# A nanobody against a bacterial DUF2007 domain-containing protein

Target, a bacterial DUF2007 domain-containing protein: MEEIVKVAILENEIEAKLLSSLLKEYKIPHFIGTYHDAAYDGIFQTQKGWGFVEAPTYYKSQILDILSDIRKGSN

Starting nanobody, numbered sequentially along the chain: EVQLVESGGGLVQPGGSLTLSCAASGFPVSNYVMAWYRQAPGKKRELVAYIDTRGNTVYMKSVKGRFTISRDNAKNSVYLQMNSLRAEDTAVYYCAAFHLIRLRTYWGQGTLVTVSS

This is the structural model for those sequences.
């Protein structure tokens, strides 16, 4: 059984959805969780980001590369 | 060779509308996740909207309901329909394509949108 690790913090909803869409296209198993709760919107966004991505350790570097590509446009 | 060319930018009044186009060559747009980013002066580039290979669309919070991304496979082009424009929408808009195999992102040169009275 591969360990599941938290790979990265995701900064906003649209980046998280794009990452998930790309990971599905690559057939990379993953989980996207959100810290974003409608009742706590502003507080959690400033400290924890929007959420996180978890995946088996084997895929960590590949997921980080994909996220880097998404964020290069965000620079 | 892969190329993305944006067009359709210009000067528009607040509340106005504008359609941006992104013409792609060297690959079929239907096989890529296609996105619009924007960058206002002095700010970092931000992801505005994307359309996935299945046609699902996603938007950043501030443009949802005002902007529509679409794809025309016959013209190998992607569009951003921008309605109810605001001063904060002023930016250079960039088209991007996410390559599924090599983690390669392709970028256009940008088209300027200015929303001003």
């Amino acid at each position: 059984m591969e360990e599941i690790v938290k790979v990265a913090i995701l900064e906003n909803e649209i980046e998280a959805k794009l990452l998930s869409s790309l990971l599905k296209e690559y057939k990379i198993p993953h989980f996207i969780g959100t810290y974003h709760d409608a009742a706590y919107d502003g507080i959690f966004q400033t400290q924890k980001g929007w959420g996180f991505v978890e995946a088996p350790t084997y895929y960590k570097s590949q997921i980080l590369d994909i996220l880097s590509d998404i964020r290069k446009g965000s620079n | 060779e892969v190329q993305l060319v944006e067009s359709g930018g210009g000067l528009v009044q607040p509340g106005g509308s504008l359609t941006l186009s992104c013409a792609a060559s060297g690959f079929p747009v239907s096989n890529y996740v296609m996105a619009w980013y924007r960058q206002a002066p002095g700010k970092k580039r931000e992801l505005v909207a994307y359309i996935d290979t299945r046609g699902n669309t996603v938007y950043m919070k501030s443009v949802k309901g005002r902007f529509t991304i679409s794809r025309d496979n016959a013209k190998n082009s992607v569009y951003l329909q921008m309605n109810s424009l605001r001063a904060e929408d002023t930016a250079v808009y960039y088209c991007a394509a996410f390559h599924l195999i090599r983690l390669r992102t392709y970028w256009g040169q940008g088209t300027l949108v200015t929303v001003s009275s």

Nothing here has been measured; every structure and every effect on binding is a computed prediction.

## CDR3 and the target's Leu22 and Tyr26

The first variant changes the binder's phenylalanine 98 to arginine, and predicted binding goes down sharply. In the starting design, our first template, this CDR3 ring lies against the target's Leu18, Leu22 and Ile70. With arginine there is no reliable pose, probably because a charge is costly to bury among aliphatic side chains.

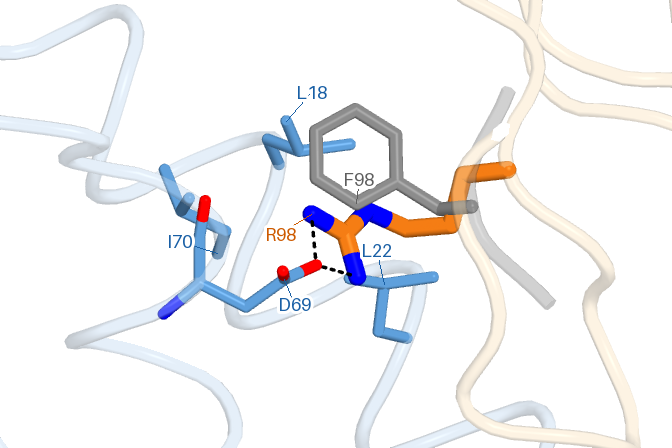
Phenylalanine 98 to arginine, with the old side chain gray, the new one orange, and target Leu18, Leu22, Asp69 and Ile70 blue. These views use one predicted model apiece and draw its polar contacts as dashes; the text counts only contacts that most of the models share.

Combining threonine 53 to serine, phenylalanine 98 to leucine and leucine 100 to tryptophan is predicted to leave the nanobody less able to bind. Ser53, in CDR2, loses a faint contact with target Glu25, while Trp100 adds packing on target Tyr26. Leu98 only grazes the three residues the ring covered. That suggests it is too small, though the three effects cannot be separated.

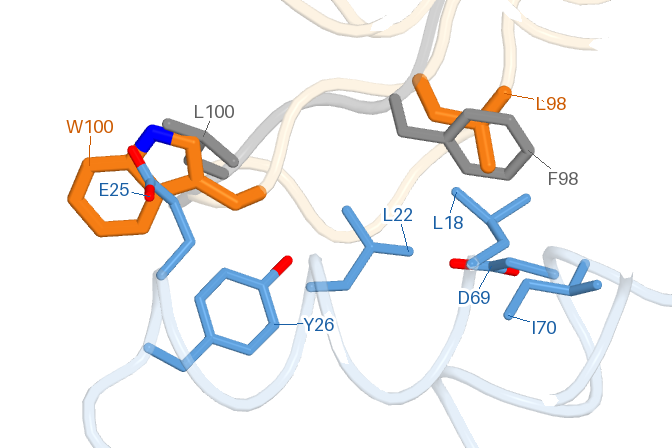
Phenylalanine 98 to leucine and leucine 100 to tryptophan, near target Leu18, Leu22, Glu25, Tyr26 and Ile70.

With leucine 100 to alanine, modelled binding is essentially unchanged from the template. Alanine still meets target Glu25, although the backbone hydrogen bond to target Tyr26 goes. Neither that bond nor leucine's extra carbons seem to matter much. With nothing gained, Leu100 stays.

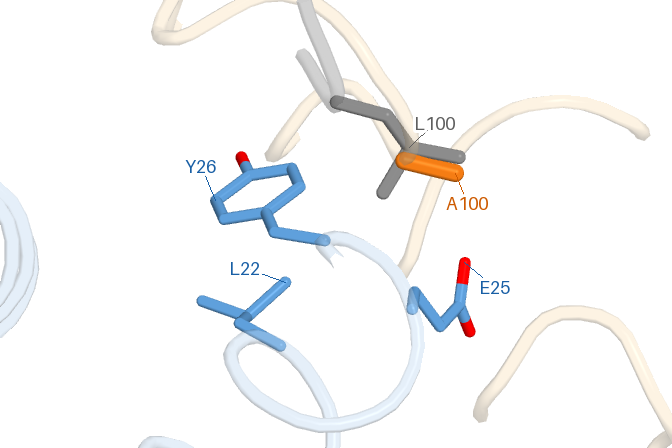
Leucine 100 to alanine, beside target Leu22, Glu25 and Tyr26.

## CDR2 and CDR3 along the target's helices

For tyrosine 50 to leucine, aspartate 52 to tyrosine and arginine 104 to tyrosine, predicted binding falls steeply. In the template, Tyr50 of CDR2 rests on target Ile14, Lys17 and Leu18 and hydrogen-bonds to the backbone of the latter two. Binder Asp52 only brushes target Ser21, and Arg104 has no consistent partner. The variant cannot be placed with confidence; losing the tyrosine is a likely cause, but it is not isolated here.

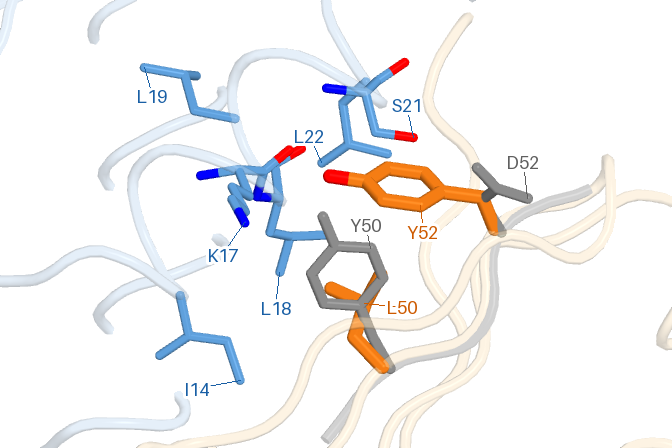
Tyrosine 50 to leucine and aspartate 52 to tyrosine, laid onto the template's pose by target Ile14, Lys17, Leu18 and Ser21.

The isoleucine 101 to tryptophan variant is expected to bind about as well as the template, and is not kept. Either side chain at this CDR3 position merely skims target Tyr26, so the indole adds no real packing. The backbone bond from binder Leu100 to that tyrosine disappears again, without evident cost.

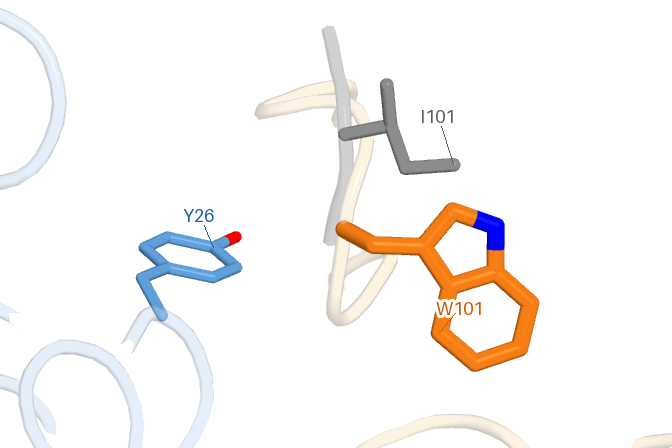
Isoleucine 101 to tryptophan, beside target Tyr26.

When phenylalanine 98 to arginine comes with histidine 99 to leucine and isoleucine 101 to arginine, computed binding deteriorates badly. The template's His99 bonds to target Tyr26 through its backbone, and Ile101 is peripheral. No credible pose remains, as with Arg98 alone, so that mutation may well be explanation enough.

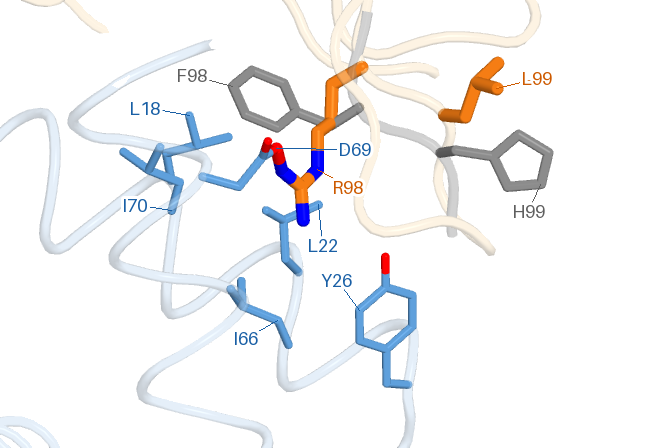
Phenylalanine 98 to arginine and histidine 99 to leucine, with target Leu18, Leu22, Tyr26 and Ile70.

With tyrosine 50 to proline, aspartate 52 to tryptophan and isoleucine 101 to leucine, predicted binding drops a long way. Again the pose is too uncertain to read. Proline removes the ring that covered target Ile14, Lys17 and Leu18 and could distort the binder's strand, while tryptophan may crowd target Ser21.

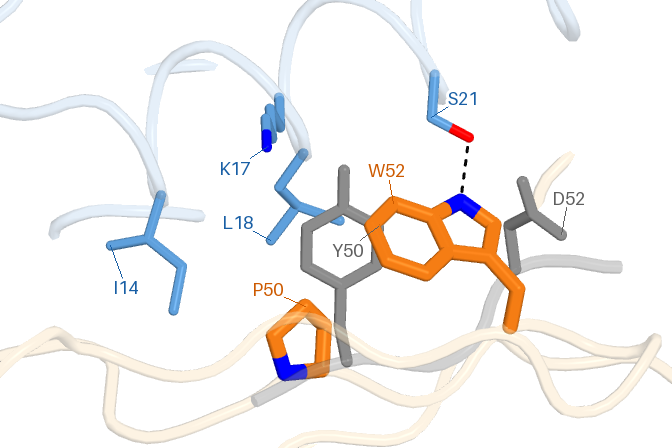
Tyrosine 50 to proline and aspartate 52 to tryptophan, near target Ile14, Lys17, Leu18 and Ser21.

Tyrosine 50 to arginine, alone, is predicted to leave the nanobody less able to bind. It docks differently, with Arg50 against target Phe31 and in a salt bridge with target Glu54. These contacts belong to another pose and apparently do not repay what the tyrosine provided on the original helix.

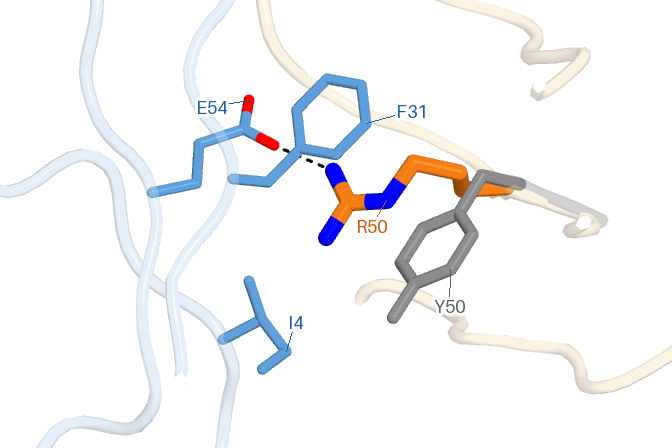
Tyrosine 50 to arginine, with the old binder laid onto the new pose near target Ile4, Phe31 and Glu54.

## Around the target's Leu18 and Leu22

With valine 33 to isoleucine, modelled binding improves on the template. In CDR1, valine reaches only target Leu22, whereas isoleucine, one carbon larger, also meets Leu18. Binder Tyr50 picks up a hydrogen bond to target Ser21 as well. Fuller coverage of the two leucines plausibly explains the gain, and this variant becomes the template.

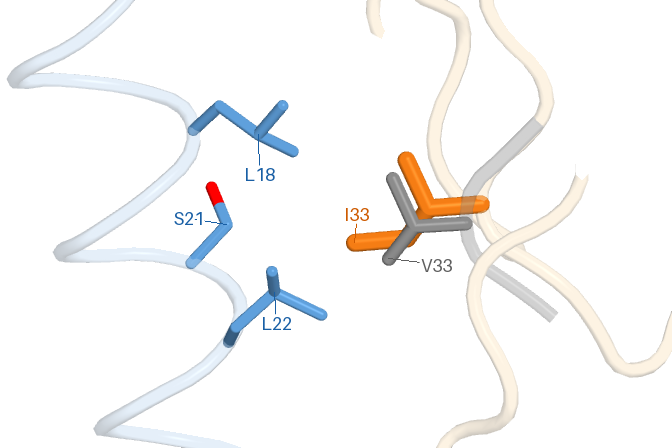
Valine 33 to isoleucine, with target Leu18, Ser21 and Leu22.

On changing phenylalanine 98 to methionine, predicted binding goes down. Methionine keeps target Leu18 but lets go of Leu22 and Ile70. Hydrophobicity alone seems insufficient here: a broad, rigid ring spans the patch in a way this flexible chain does not.

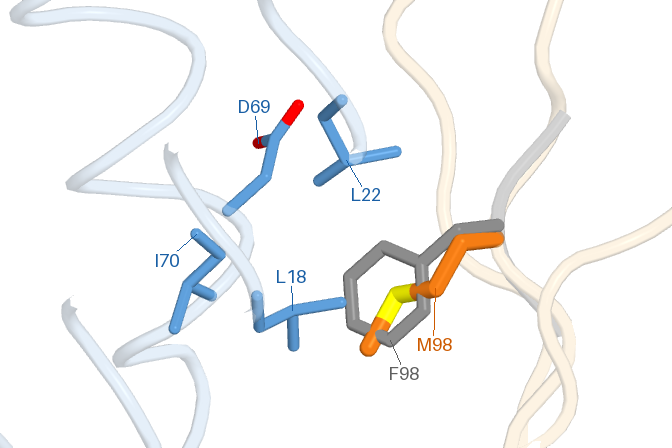
Phenylalanine 98 to methionine, among target Leu18, Leu22, Asp69 and Ile70.

## The CDR loops and the target's Asp69

A variant carrying histidine 99 to asparagine, isoleucine 101 to glycine and threonine 105 to valine is expected to be about as able to bind as the template. Asn99 preserves the backbone bond to target Tyr26, and Gly101 remains marginal. Val105 settles against target Asp69, which threonine hardly reached, but the set brings no net benefit and is not carried forward.

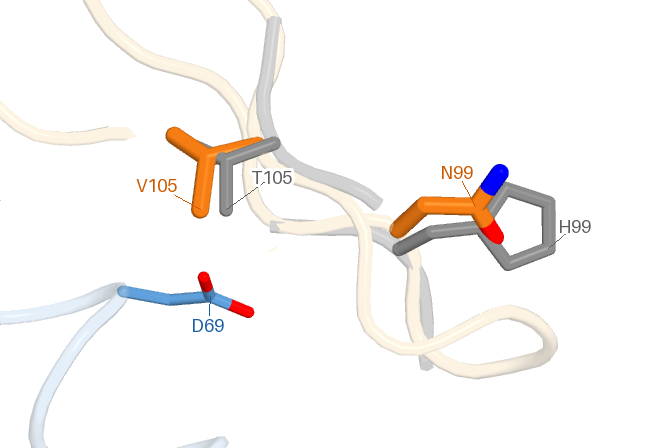
Histidine 99 to asparagine and threonine 105 to valine, with target Asp69.

With tyrosine 50 to glutamate, leucine 100 to glutamine and isoleucine 101 to tryptophan, computed binding deteriorates severely. No dependable pose emerges. Trp101 was tolerated earlier, as was shortening Leu100 beside target Glu25, so suspicion falls on placing a carboxylate where the ring covered target Ile14 and Leu18. The other two mutations may still contribute.

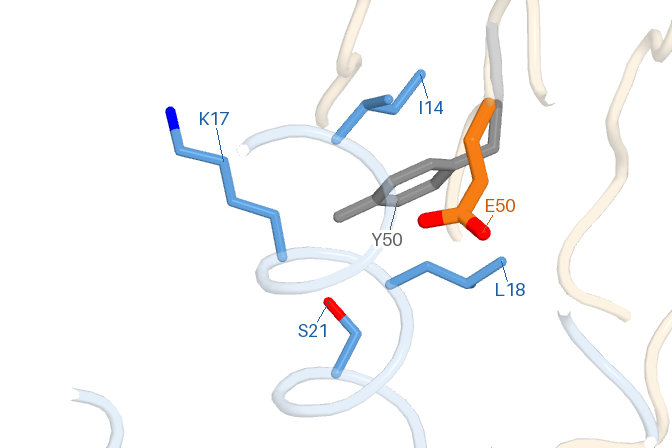
Tyrosine 50 to glutamate, laid onto the template's pose by target Ile14, Lys17, Leu18 and Ser21.

For isoleucine 33 to valine, valine 58 to tyrosine and threonine 105 to isoleucine, predicted binding falls. Val33 gives up target Leu18, and Tyr58 in CDR2 keeps target Lys17 but loses Ile14. Ile105 does gain packing on target Asp69, yet the two lost hydrophobic contacts presumably weigh more.

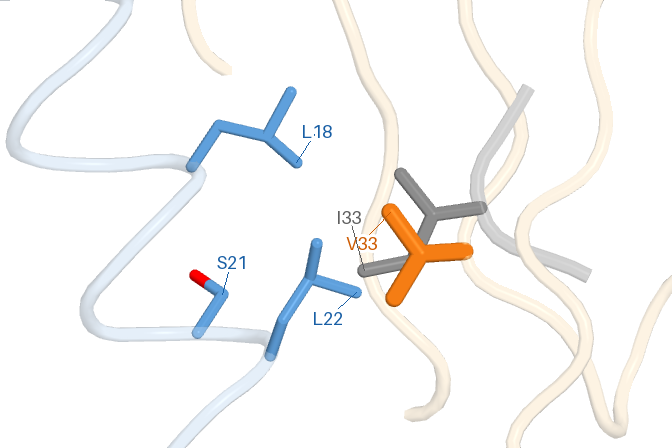
Isoleucine 33 to valine, with target Leu18, Ser21 and Leu22.

Together, tyrosine 32 to alanine, leucine 103 to arginine and threonine 105 to valine are predicted to leave the nanobody better able to bind, and all three enter the template. Position 32 in CDR1 makes no lasting contact either way. Arg103 keeps leucine's contact with target Tyr26 but not Ile66. Val105 and Phe98 now both press on target Asp69, while binder His99 loses its backbone bond to target Tyr26. A closer fit around Asp69 may help, but Val105 has already appeared in a neutral combination, so no single mutation can take the credit.

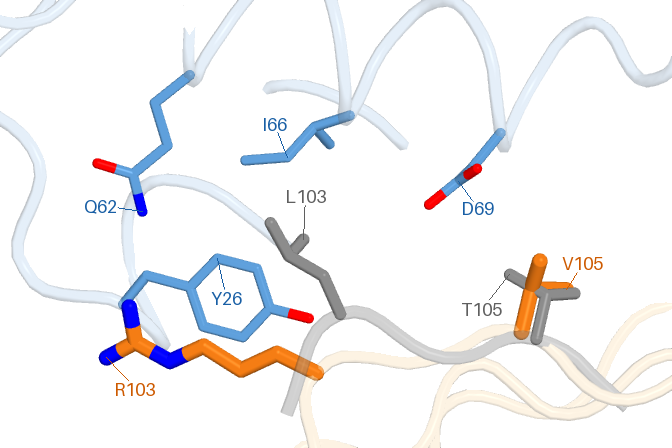
Leucine 103 to arginine and threonine 105 to valine, near target Tyr26, Gln62, Ile66 and Asp69.

## Binder position 50 and the target's Ile14 to Ser21

With tyrosine 50 to methionine, phenylalanine 98 to tyrosine and arginine 103 to phenylalanine, modelled binding weakens relative to the new template. Met50 retains the tyrosine's packing partners but neither hydrogen bond. Tyr98 loses target Asp69, and Phe103 stays on target Tyr26. Elsewhere, binder Tyr37 shifts its packing from target Ile70 to Gly73, Arg45 gains a main-chain hydrogen bond with target Ser74, and Thr53 bonds to target Glu25. These additions apparently fail to offset the losses.

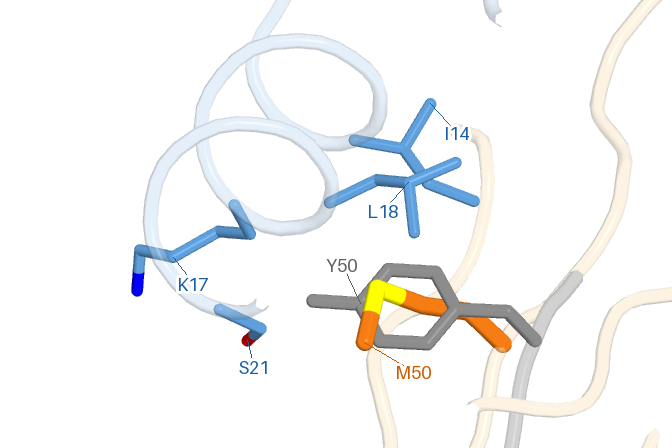
Tyrosine 50 to methionine, against target Ile14, Lys17, Leu18 and Ser21.

With tyrosine 50 to glutamate on its own, predicted binding goes down. Glu50 holds on to target Ile14 and Leu18, including the bond to the Leu18 backbone, but loses Lys17. One might expect a salt bridge to that lysine, yet none appears. The setback is milder than in the earlier glutamate variant, which had other mutations and a different template.

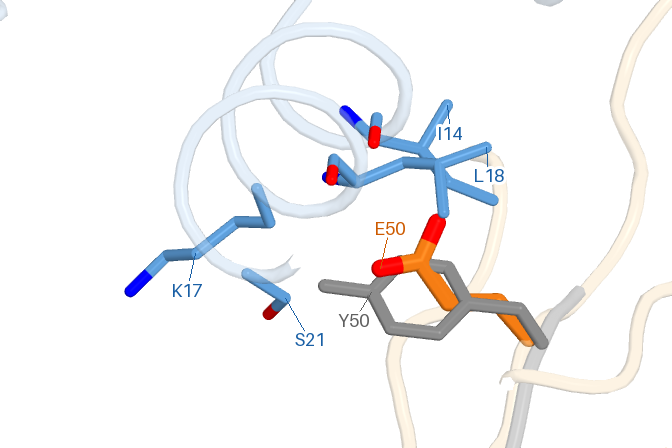
Tyrosine 50 to glutamate, against target Ile14, Lys17, Leu18 and Ser21.

The variant with tyrosine 50 to arginine, tyrosine 59 to tryptophan and valine 105 to threonine is expected to be far less able to bind. Arg50 contacts target Leu18 and hydrogen-bonds to Ser21, but abandons Ile14, Lys17 and both backbone bonds. Binder position 59 only grazes target Ile14 with either ring, and Thr105 slackens the contact with target Asp69. Loosening two parts of the interface at once may explain the size of the drop.

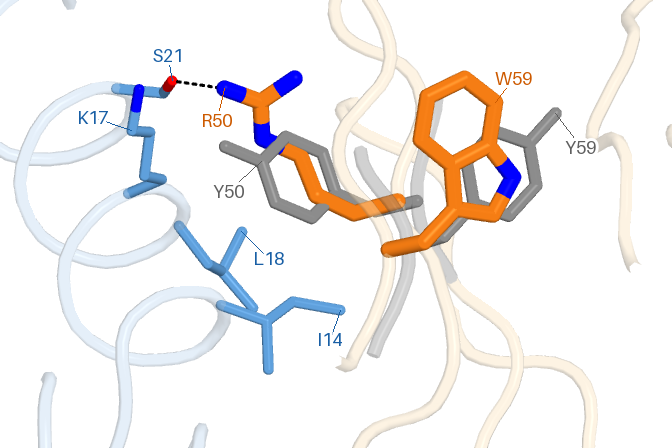
Tyrosine 50 to arginine and tyrosine 59 to tryptophan, near target Ile14, Lys17, Leu18 and Ser21.

## CDR3 beside the target's Glu25 and Tyr26

With leucine 100 to tyrosine, computed binding deteriorates relative to the template. Both side chains lie against target Glu25, so the contacts do not explain the loss. Since alanine was tolerated and tryptophan belonged to a poorer variant, this position may simply be ill suited to a large ring.

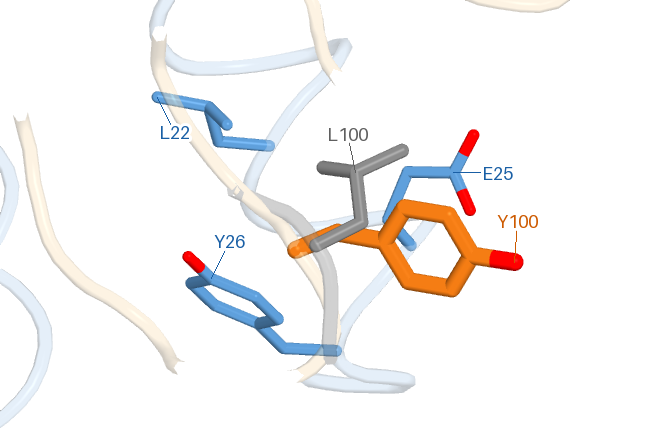
Leucine 100 to tyrosine, beside target Leu22, Glu25 and Tyr26.

For arginine 103 to phenylalanine, predicted binding goes down. Each residue leans on target Tyr26, so again the contacts offer no clear reason. A charged, flexible side chain may suit a partly exposed site better than a hydrophobic ring, but that is conjecture.

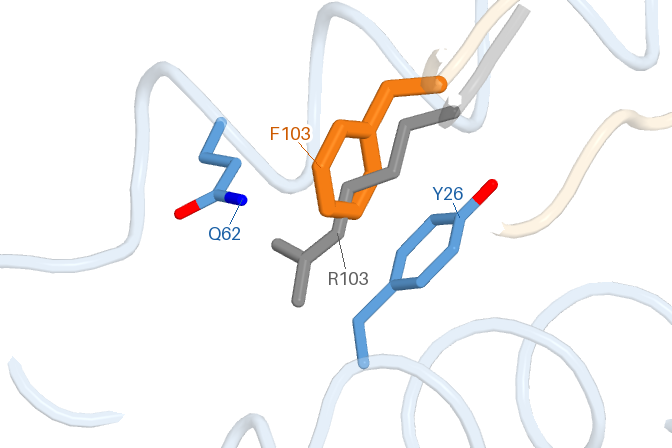
Arginine 103 to phenylalanine, with target Tyr26 and Gln62.

## The whole interface

The best design carries valine 33 to isoleucine, tyrosine 32 to alanine, leucine 103 to arginine and threonine 105 to valine. It is predicted to bind far better than the start, and its interface is modelled with confidence.

Its sequence: EVQLVESGGGLVQPGGSLTLSCAASGFPVSNAIMAWYRQAPGKKRELVAYIDTRGNTVYMKSVKGRFTISRDNAKNSVYLQMNSLRAEDTAVYYCAAFHLIRRRVYWGQGTLVTVSS

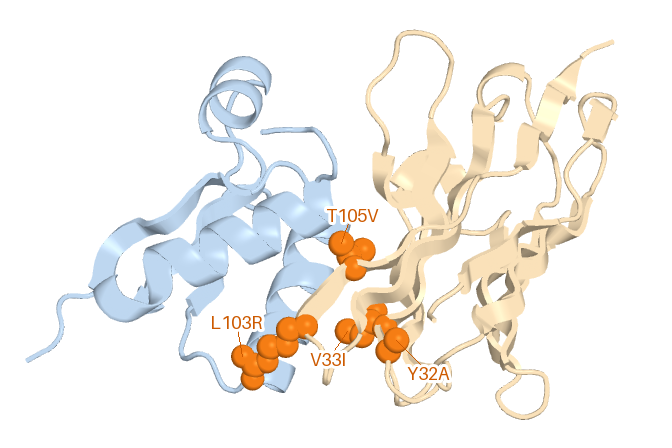
The final complex, with the target pale blue, the binder pale orange and the side chains that differ from the start as orange spheres.

The predictions favor two aromatic anchors on the binder. Phe98 spans target Leu18, Leu22, Asp69 and Ile70, while Tyr50 covers target Ile14, Lys17 and Leu18 and hydrogen-bonds to that helix. Every variant replacing either one fares worse. Between them, position 33 does better with isoleucine, which reaches both target leucines, than with valine.

Around this core, binder Val58 meets target Ile14 and Lys17. The framework contributes too, although it is never varied: Leu47 and Met60 sit on target Ile14, Tyr37 on Ile70, and Arg45 and Trp107 on Lys72. In CDR3, the models accept leucine or alanine at 100, prefer arginine to phenylalanine at 103, and seem indifferent to size at 101. Valine at 105 fits against target Asp69, though its benefit, like that of Ala32, is never isolated.

The predictions argue against charged or non-aromatic residues at binder positions 50 and 98, and against aromatic bulk at 100 and 103. Above all, they favor close, uncharged packing over the target's Ile14, Leu18, Leu22 and Ile70.